Engineer: A leucine on a short target helix sits ringed by binder side chains. It belongs to a Peptidase S24/S26A/S26B/S26C domain-containing protein from Spirochaetota.

The target sequence is: MEKETGFPSPAQGYEAKGIDLNELLIKNPAAMYFMEMASREMLMKGVFPESLLLVDRSRPPRPGALVVIRHCGEFLCREMRLRDRSVVFTNGEDEIVPEPDTEVFGTVSAVIRRL

The starting 76-residue minibinder is: GNPLDDDNWVVFNFKLDDGTILEVMFDVQDPETVRRYIAVLEAAARRYEERGNERRARILRRIVRRLRRRLRRLEQ

Predicted starting complex, target first:
């Protein structure tokens, strides 16, 4: 099931501080997806479990960006890097070399977590 | 092993009304996106200023200055 665009119920409290985080972070709601980081694989990059990933499917990825990829049937969050003439996806420990069925789902424009 | 590159990402904390602190990391590699962040935050700072909340307005203007410095580097 596709997540609702915009912030869910907990996010509605964000604008109580005079900043509407939907207005700040969401340019095109139709292309924005919210995904929860479930694994510890991106800890070296400062992306913690239960972080909310704001994934923009309209934004082409570039080196240094965080991306959500679909790889071997799973969604993974990785940093996109260039190695020689090819793209790799890294978490700081390992690098994933794209396979023919590897695809970029979208670019992570922002990561939100509660402290 | 460094976290994400400081040139590509900016981190700010936002305190909600219920005391919750959110850490937000923004990808700041795209000049158009950074310009939008600046515009939204400047408008918010003006609204705080109009309502007499100088502290919050000042916090937002500091973030805007950080984003403007990044934008200048992106456009060089």
């Amino acid at each position: 099931m596709e997540k609702e665009t915009g912030f869910p119920s907990p996010a509605q409290g964000y604008e109580a501080k005079g900043i509407d985080l939907n207005e700040l972070l969401i340019k095109n709601p139709a292309a924005m997806y919210f995904m929860e980081m479930a694994s510890r694989e991106m800890l070296m990059k400062g992306v913690f479990p239960e972080s909310l990933l704001l994934v923009d499917r309209s934004r082409p990825p570039r080196p240094g960006a965080l991306v959500v990829i679909r790889h071997c049937g799973e969604f993974l969050c990785r940093e996109m890097r260039l190695r020689d003439r090819s793209v790799v996806f890294t978490n700081g420990e390992d690098e994933i070399v794209p396979e023919p069925d590897t695809e970029v789902f979208g670019t992570v424009s922002a990561v939100i977590r509660r402290l | 092993g460094n976290p994400l590159d400081d040139d590509n990402w900016v981190v700010f904390n936002f305190k909600l009304d219920d005391g919750t602190i959110l850490e937000v990391m923004f990808d700041v590699q795209d000049p158009e996106t950074v310009r939008r962040y600046i515009a939204v935050l400047e408008a918010a700072a003006r609204r705080y200023e109009e309502r007499g909340n100088e502290r919050r307005a000042r916090i937002l203007r500091r973030i805007v200055r950080r984003l403007r410095r990044r934008l200048r580097r992106l456009e060089q």

How do they meet?

Analyst: That leucine is target L24, covered by the binder's first helix and second strand. The same strand pairs with target S109 through L115. Every structure and change in binding here is computed, not measured. Each design is compared with the parent, the best so far.

Engineer: Binder I21, on the second strand, touches target L115 and pairs with its backbone. Would I21->V be expected to raise or lower binding?

Analyst: Neither, most likely, so the parent stays. Valine keeps both interactions, suggesting isoleucine's extra carbon adds little.

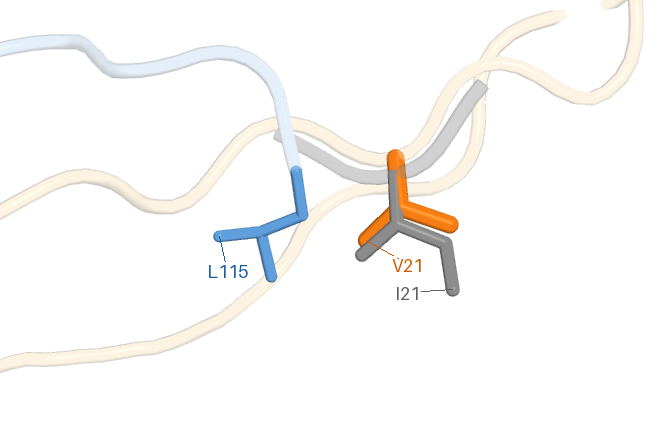
I21->V beside target L115, with the old side chain gray, the new one orange and the target blue. Throughout, dashed lines are the polar contacts of just the one model drawn; a bond that most other predictions lack is treated as absent in the text.

Engineer: On the binder's first helix, E32 salt-bridges target K27, while R36 touches that lysine and hydrogen-bonds to the backbone of target E23 and L24. Evaluate E32->I + R36->M.

Analyst: Predicted affinity decreases. The pose shifts, with isoleucine against target R59 and methionine against target K27. Losing the polar bonds probably hurts, though neither mutation can be blamed alone.

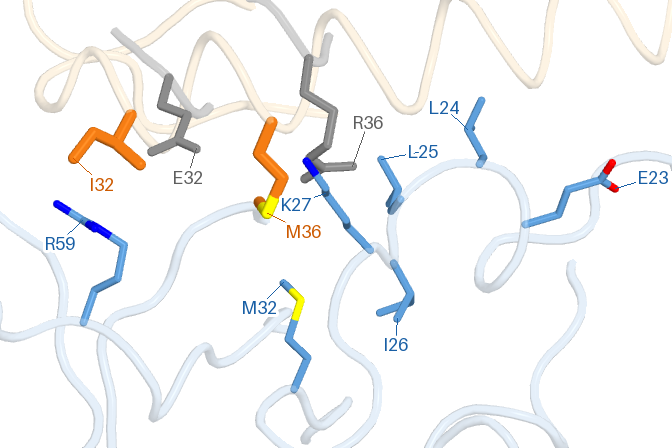
E32->I + R36->M near target E23, L24, K27 and R59.

Engineer: Binder loop residue D17 only grazes target K17. Is D17->P tolerated?

Analyst: Yes, with modelled affinity about unchanged, so it is not adopted. Proline rests against target K17, apparently to little benefit.

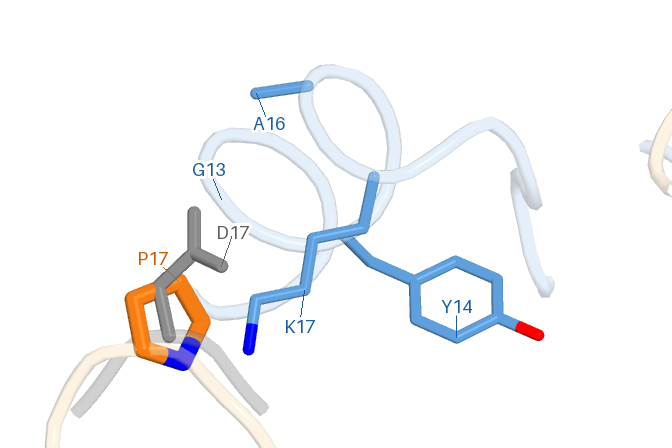
D17->P near target G13, Y14, A16 and K17.

Engineer: Binder L4, in the opening loop, lies against target K45 and L66. Hypothetically, would L4->E make binding worse or better?

Analyst: Worse, in the prediction. Glutamate finds no lasting contact, probably because a charged group suits this greasy spot poorly.

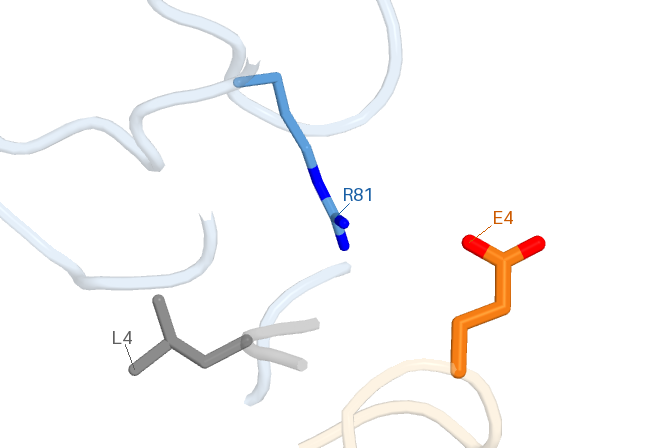
L4->E near target R81, with the old binder laid onto the new pose.

Engineer: Is L4->F, replacing that same leucine against target K45 and L66, predicted to strengthen or weaken binding?

Analyst: It is predicted to weaken it. The ring reaches target G46, V47, L66 and V111, so contacts alone do not explain this. Leucine's shape may matter as well as its hydrophobicity.

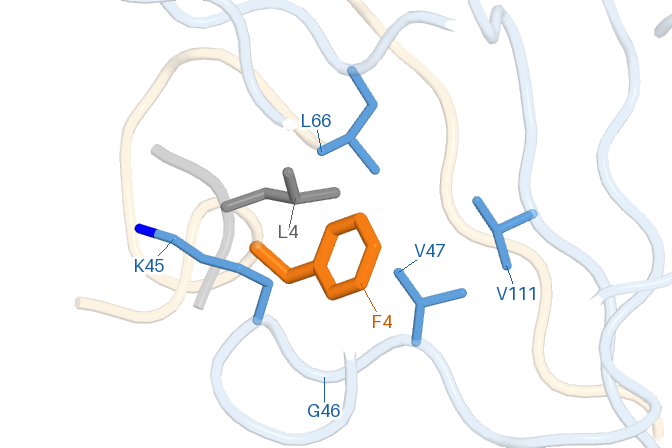
L4->F near target K45, V47, L66 and V111, with the old binder laid onto the new pose.

Engineer: Binder D17 skims target K17, and T33, on the binder's first helix, hardly reaches target R59. Could D17->F + T33->M weaken the interaction?

Analyst: Unlikely; the pair is expected to strengthen it, and this becomes the parent. Phenylalanine meets target G13, methionine lies against target K27, and binder D30 gains a salt bridge to target R59, although binder R36 loses its bond to target L24. Added nonpolar packing may help, but the credit cannot be divided.

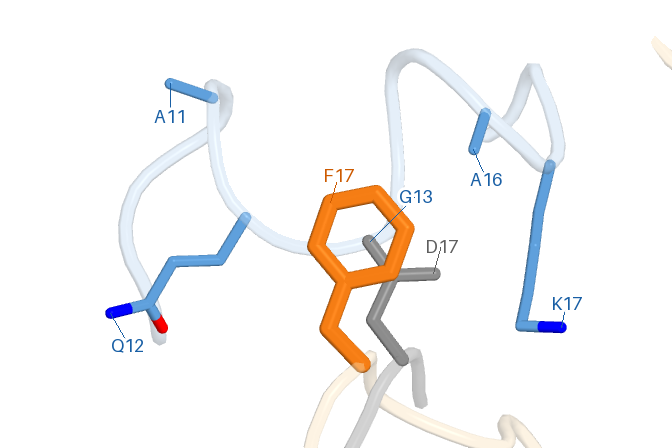
D17->F near target Q12, G13, A16 and K17.

Engineer: Binder F26, on the second strand, sits against target L24 and L25. Binder R47, on the first helix, hydrogen-bonds to target G18's backbone. Would F26->R + R47->N raise or lower binding?

Analyst: Lower it sharply, the prediction says. The pose moves, and the new arginine keeps target L25 but leaves L24 and hydrogen-bonds to target S109. Asparagine holds no stable contact. A charge in the hydrophobic cluster is a plausible cause, though both mutations may contribute.

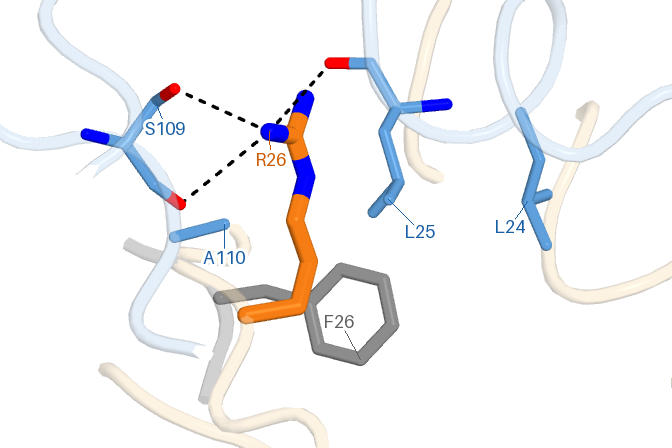
F26->R among target L24, L25, S109 and A110.

Engineer: Binder F26 touches those leucines, and Y48, on the binder's first helix, touches target K17 and hydrogen-bonds to its backbone. Evaluate F26->Y + Y48->F.

Analyst: Computed affinity decreases. The new tyrosine contacts target L25 and A110 but not L24, while the new phenylalanine meets target G18 without the hydrogen bond. Adding one hydroxyl or removing the other could be responsible.

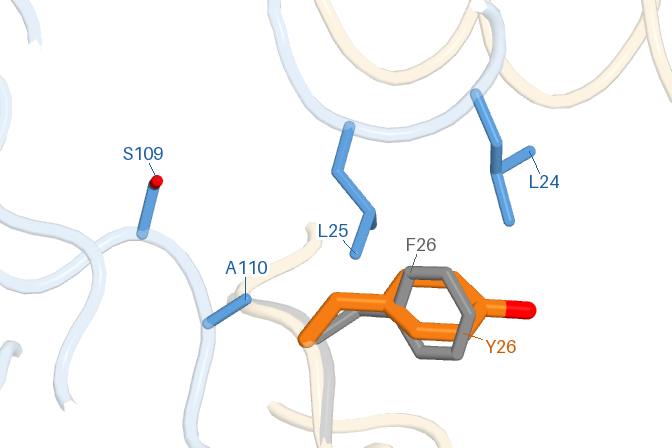
F26->Y beside target L24, L25, S109 and A110.

Engineer: Binder loop residue D30 salt-bridges target R59. Is D30->E tolerated without loss of affinity?

Analyst: Yes, predicted affinity is similar, and the parent stays. Glutamate still touches target R59 but bridges to target R62, seemingly an even trade.

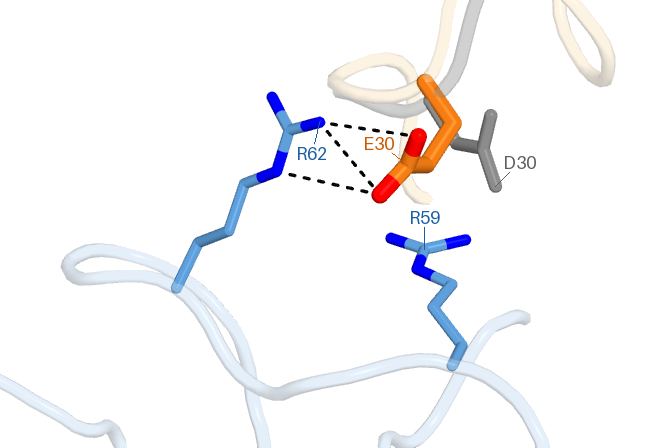
D30->E with target R59 and R62.

Engineer: Binder D27, on the second strand, contacts target S109 and pairs with its backbone. Would D27->H make binding worse or better?

Analyst: Far worse, as modelled. Histidine keeps those interactions and adds target A65, but binder N2 loses its hydrogen bond to target K45, and binder Q29 its packing against target R62. Extra bulk or lost negative charge near the target's arginines may be responsible; the contacts hardly explain so large a drop.

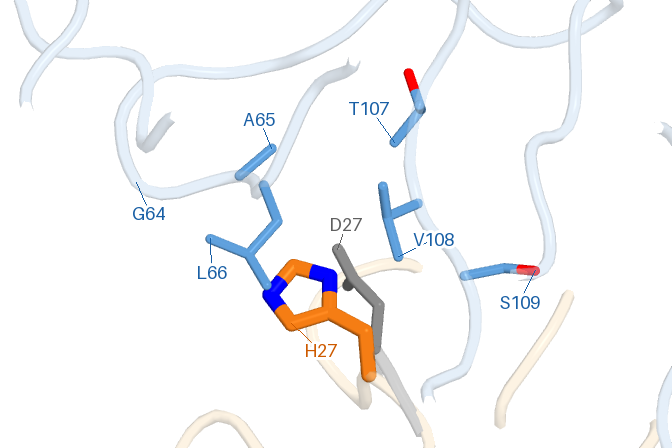
D27->H near target G64, A65, V108 and S109.

Engineer: Binder K15, on the first strand, leans on target K17. Is K15->T predicted to strengthen or weaken binding?

Analyst: It is predicted to strengthen it, and joins the parent. Threonine forms a backbone-to-backbone hydrogen bond with target K17, which binder F17 now touches too. A beta-branched residue may steady the strand, and removing a positive charge beside a lysine may also help.

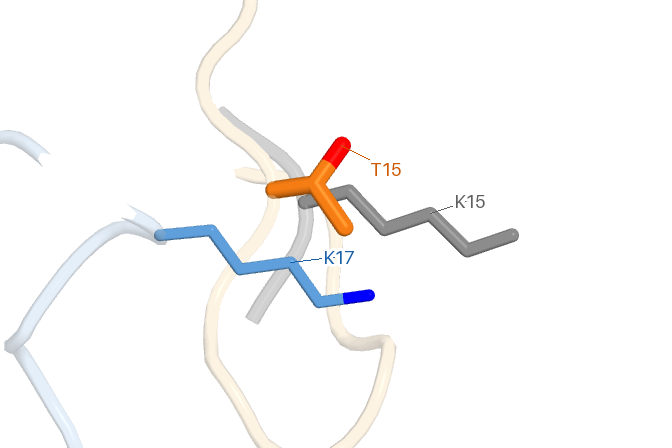
K15->T beside target K17.

Engineer: Binder F26 still rests on target L24 and L25. Could F26->Y alone weaken the interaction?

Analyst: Yes, weaker binding is predicted. Tyrosine leaves both leucines for target A110. Its hydroxyl probably suits the nonpolar patch poorly, which may also account for some of the loss with F26->Y + Y48->F.

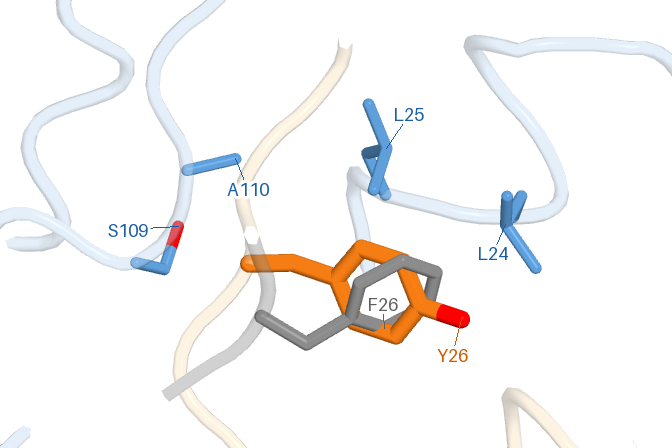
F26->Y with target L24, L25, S109 and A110.

Engineer: Binder A43, on the first helix, has no regular partner on the target. Would A43->R be expected to raise or lower binding?

Analyst: Neither, most likely, so alanine stays. Arginine salt-bridges target E23, but competition from water may leave little net gain.

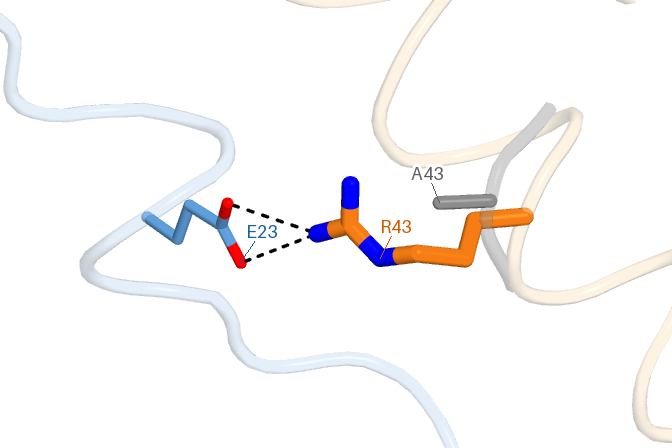
A43->R beside target E23.

Engineer: Binder M25, on the second strand, meets target V111 through both backbone pairing and packing. Evaluate M25->S.

Analyst: Modelled affinity decreases. Serine keeps only the pairing, and binder N2 and L4 lose target K45, with L4 also leaving target E79. Binder W9 now touches target V111, but apparently cannot replace methionine's nonpolar bulk.

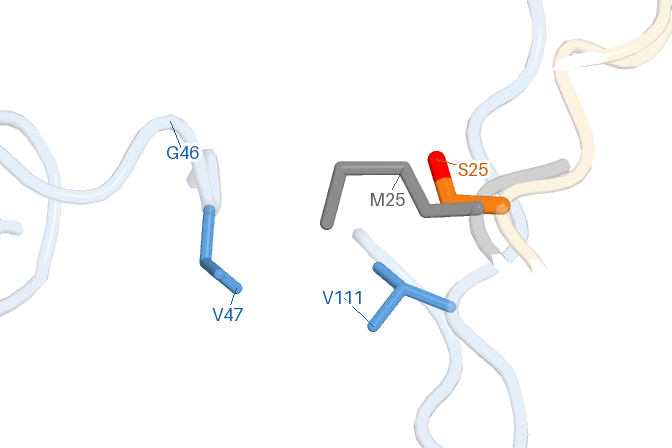
M25->S near target G46, V47 and V111.

Engineer: Binder loop residue Q29 touches target R62 and hydrogen-bonds with it and target P63. Binder Y48 bonds to target K17's backbone. Is Q29->D + Y48->F tolerated?

Analyst: No, predicted affinity falls. Aspartate salt-bridges target R62 and phenylalanine touches target K17 and G18, but those hydrogen bonds disappear, as does binder W9's to target G64. The losses probably outweigh the new bridge, though neither mutation is isolated.

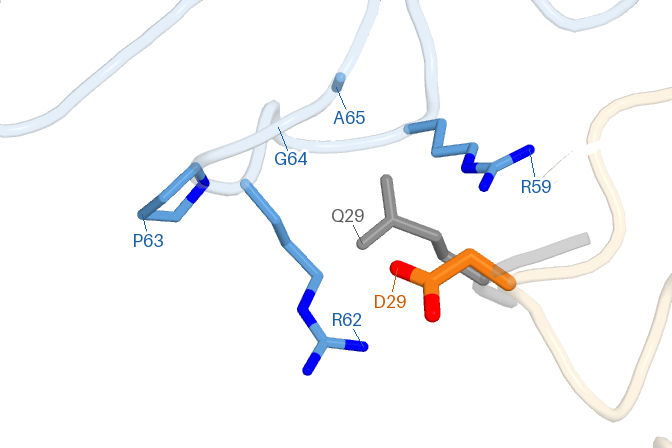
Q29->D near target R59, R62, P63 and G64.

Engineer: Binder T20, on the second strand, touches target R114, and binder A44, on the first helix, touches target I19. Would T20->E + A44->M make binding worse or better?

Analyst: Much worse, by prediction. Glutamate salt-bridges target R114, while methionine leaves target I19 for target D20, E23 and L24. Binder F14 loses target L24, and binder R47 its bond to target G18. Methionine may crowd a snug spot, but glutamate's share is unknown.

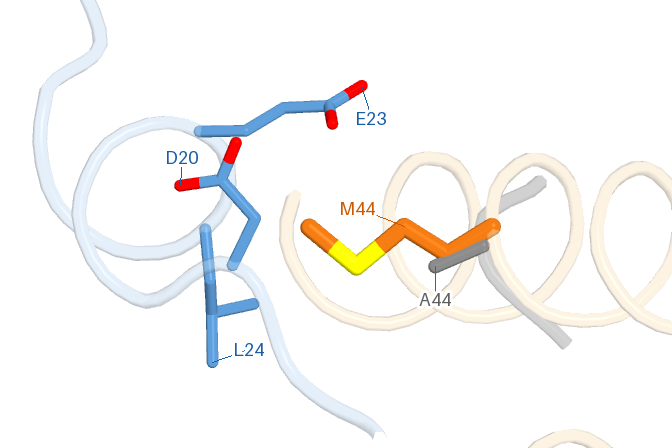
A44->M near target D20, E23 and L24, with the old binder laid onto the new pose.

Engineer: Which design is best overall?

Analyst: The one carrying K15->T + D17->F + T33->M, predicted to bind far better than the start, with a confidently modelled interface.

Its sequence is: GNPLDDDNWVVFNFTLFDGTILEVMFDVQDPEMVRRYIAVLEAAARRYEERGNERRARILRRIVRRLRRRLRRLEQ

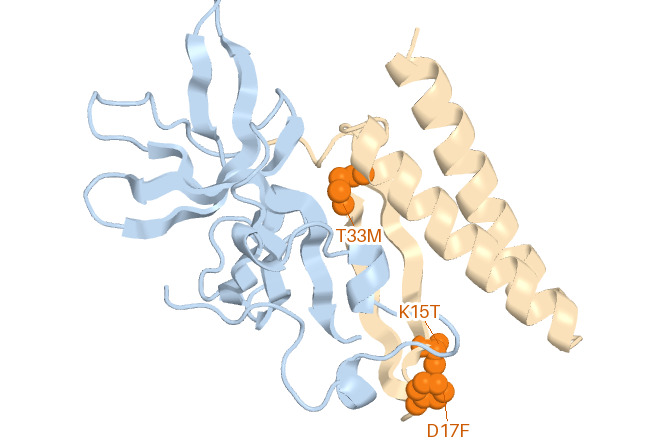
The whole final complex, with the target pale blue, the binder pale orange and side chains that differ from the start as orange spheres.

Engineer: What does this target want from a binder?

Analyst: The predictions favor a strand whose positions 21, 23, 25 and 27 pair with target L115, R113, V111 and S109. Side chains matter even when that pairing survives: nonpolar M25 is preferred to serine, and small, acidic D27 strongly to histidine. Alongside, binder F14, F26, Y37, V40, L41 and small A44 cover the hydrophobic patch of target I19, L24 and L25, and binder position 4 prefers leucine against target L66.

Around the edge, they favor binder T15 pairing with target K17, and binder F17 and M33 taken together. They disfavor tyrosine at 26 and glutamate or phenylalanine at 4. Paired mutations suggest, less surely, avoiding charge at 26, bulk at 44, and removal of the polar bonds made by binder Q29, E32, R36 and Y48. An added salt bridge is no assurance of a predicted gain, so preserve the close packing and backbone hydrogen bonds first.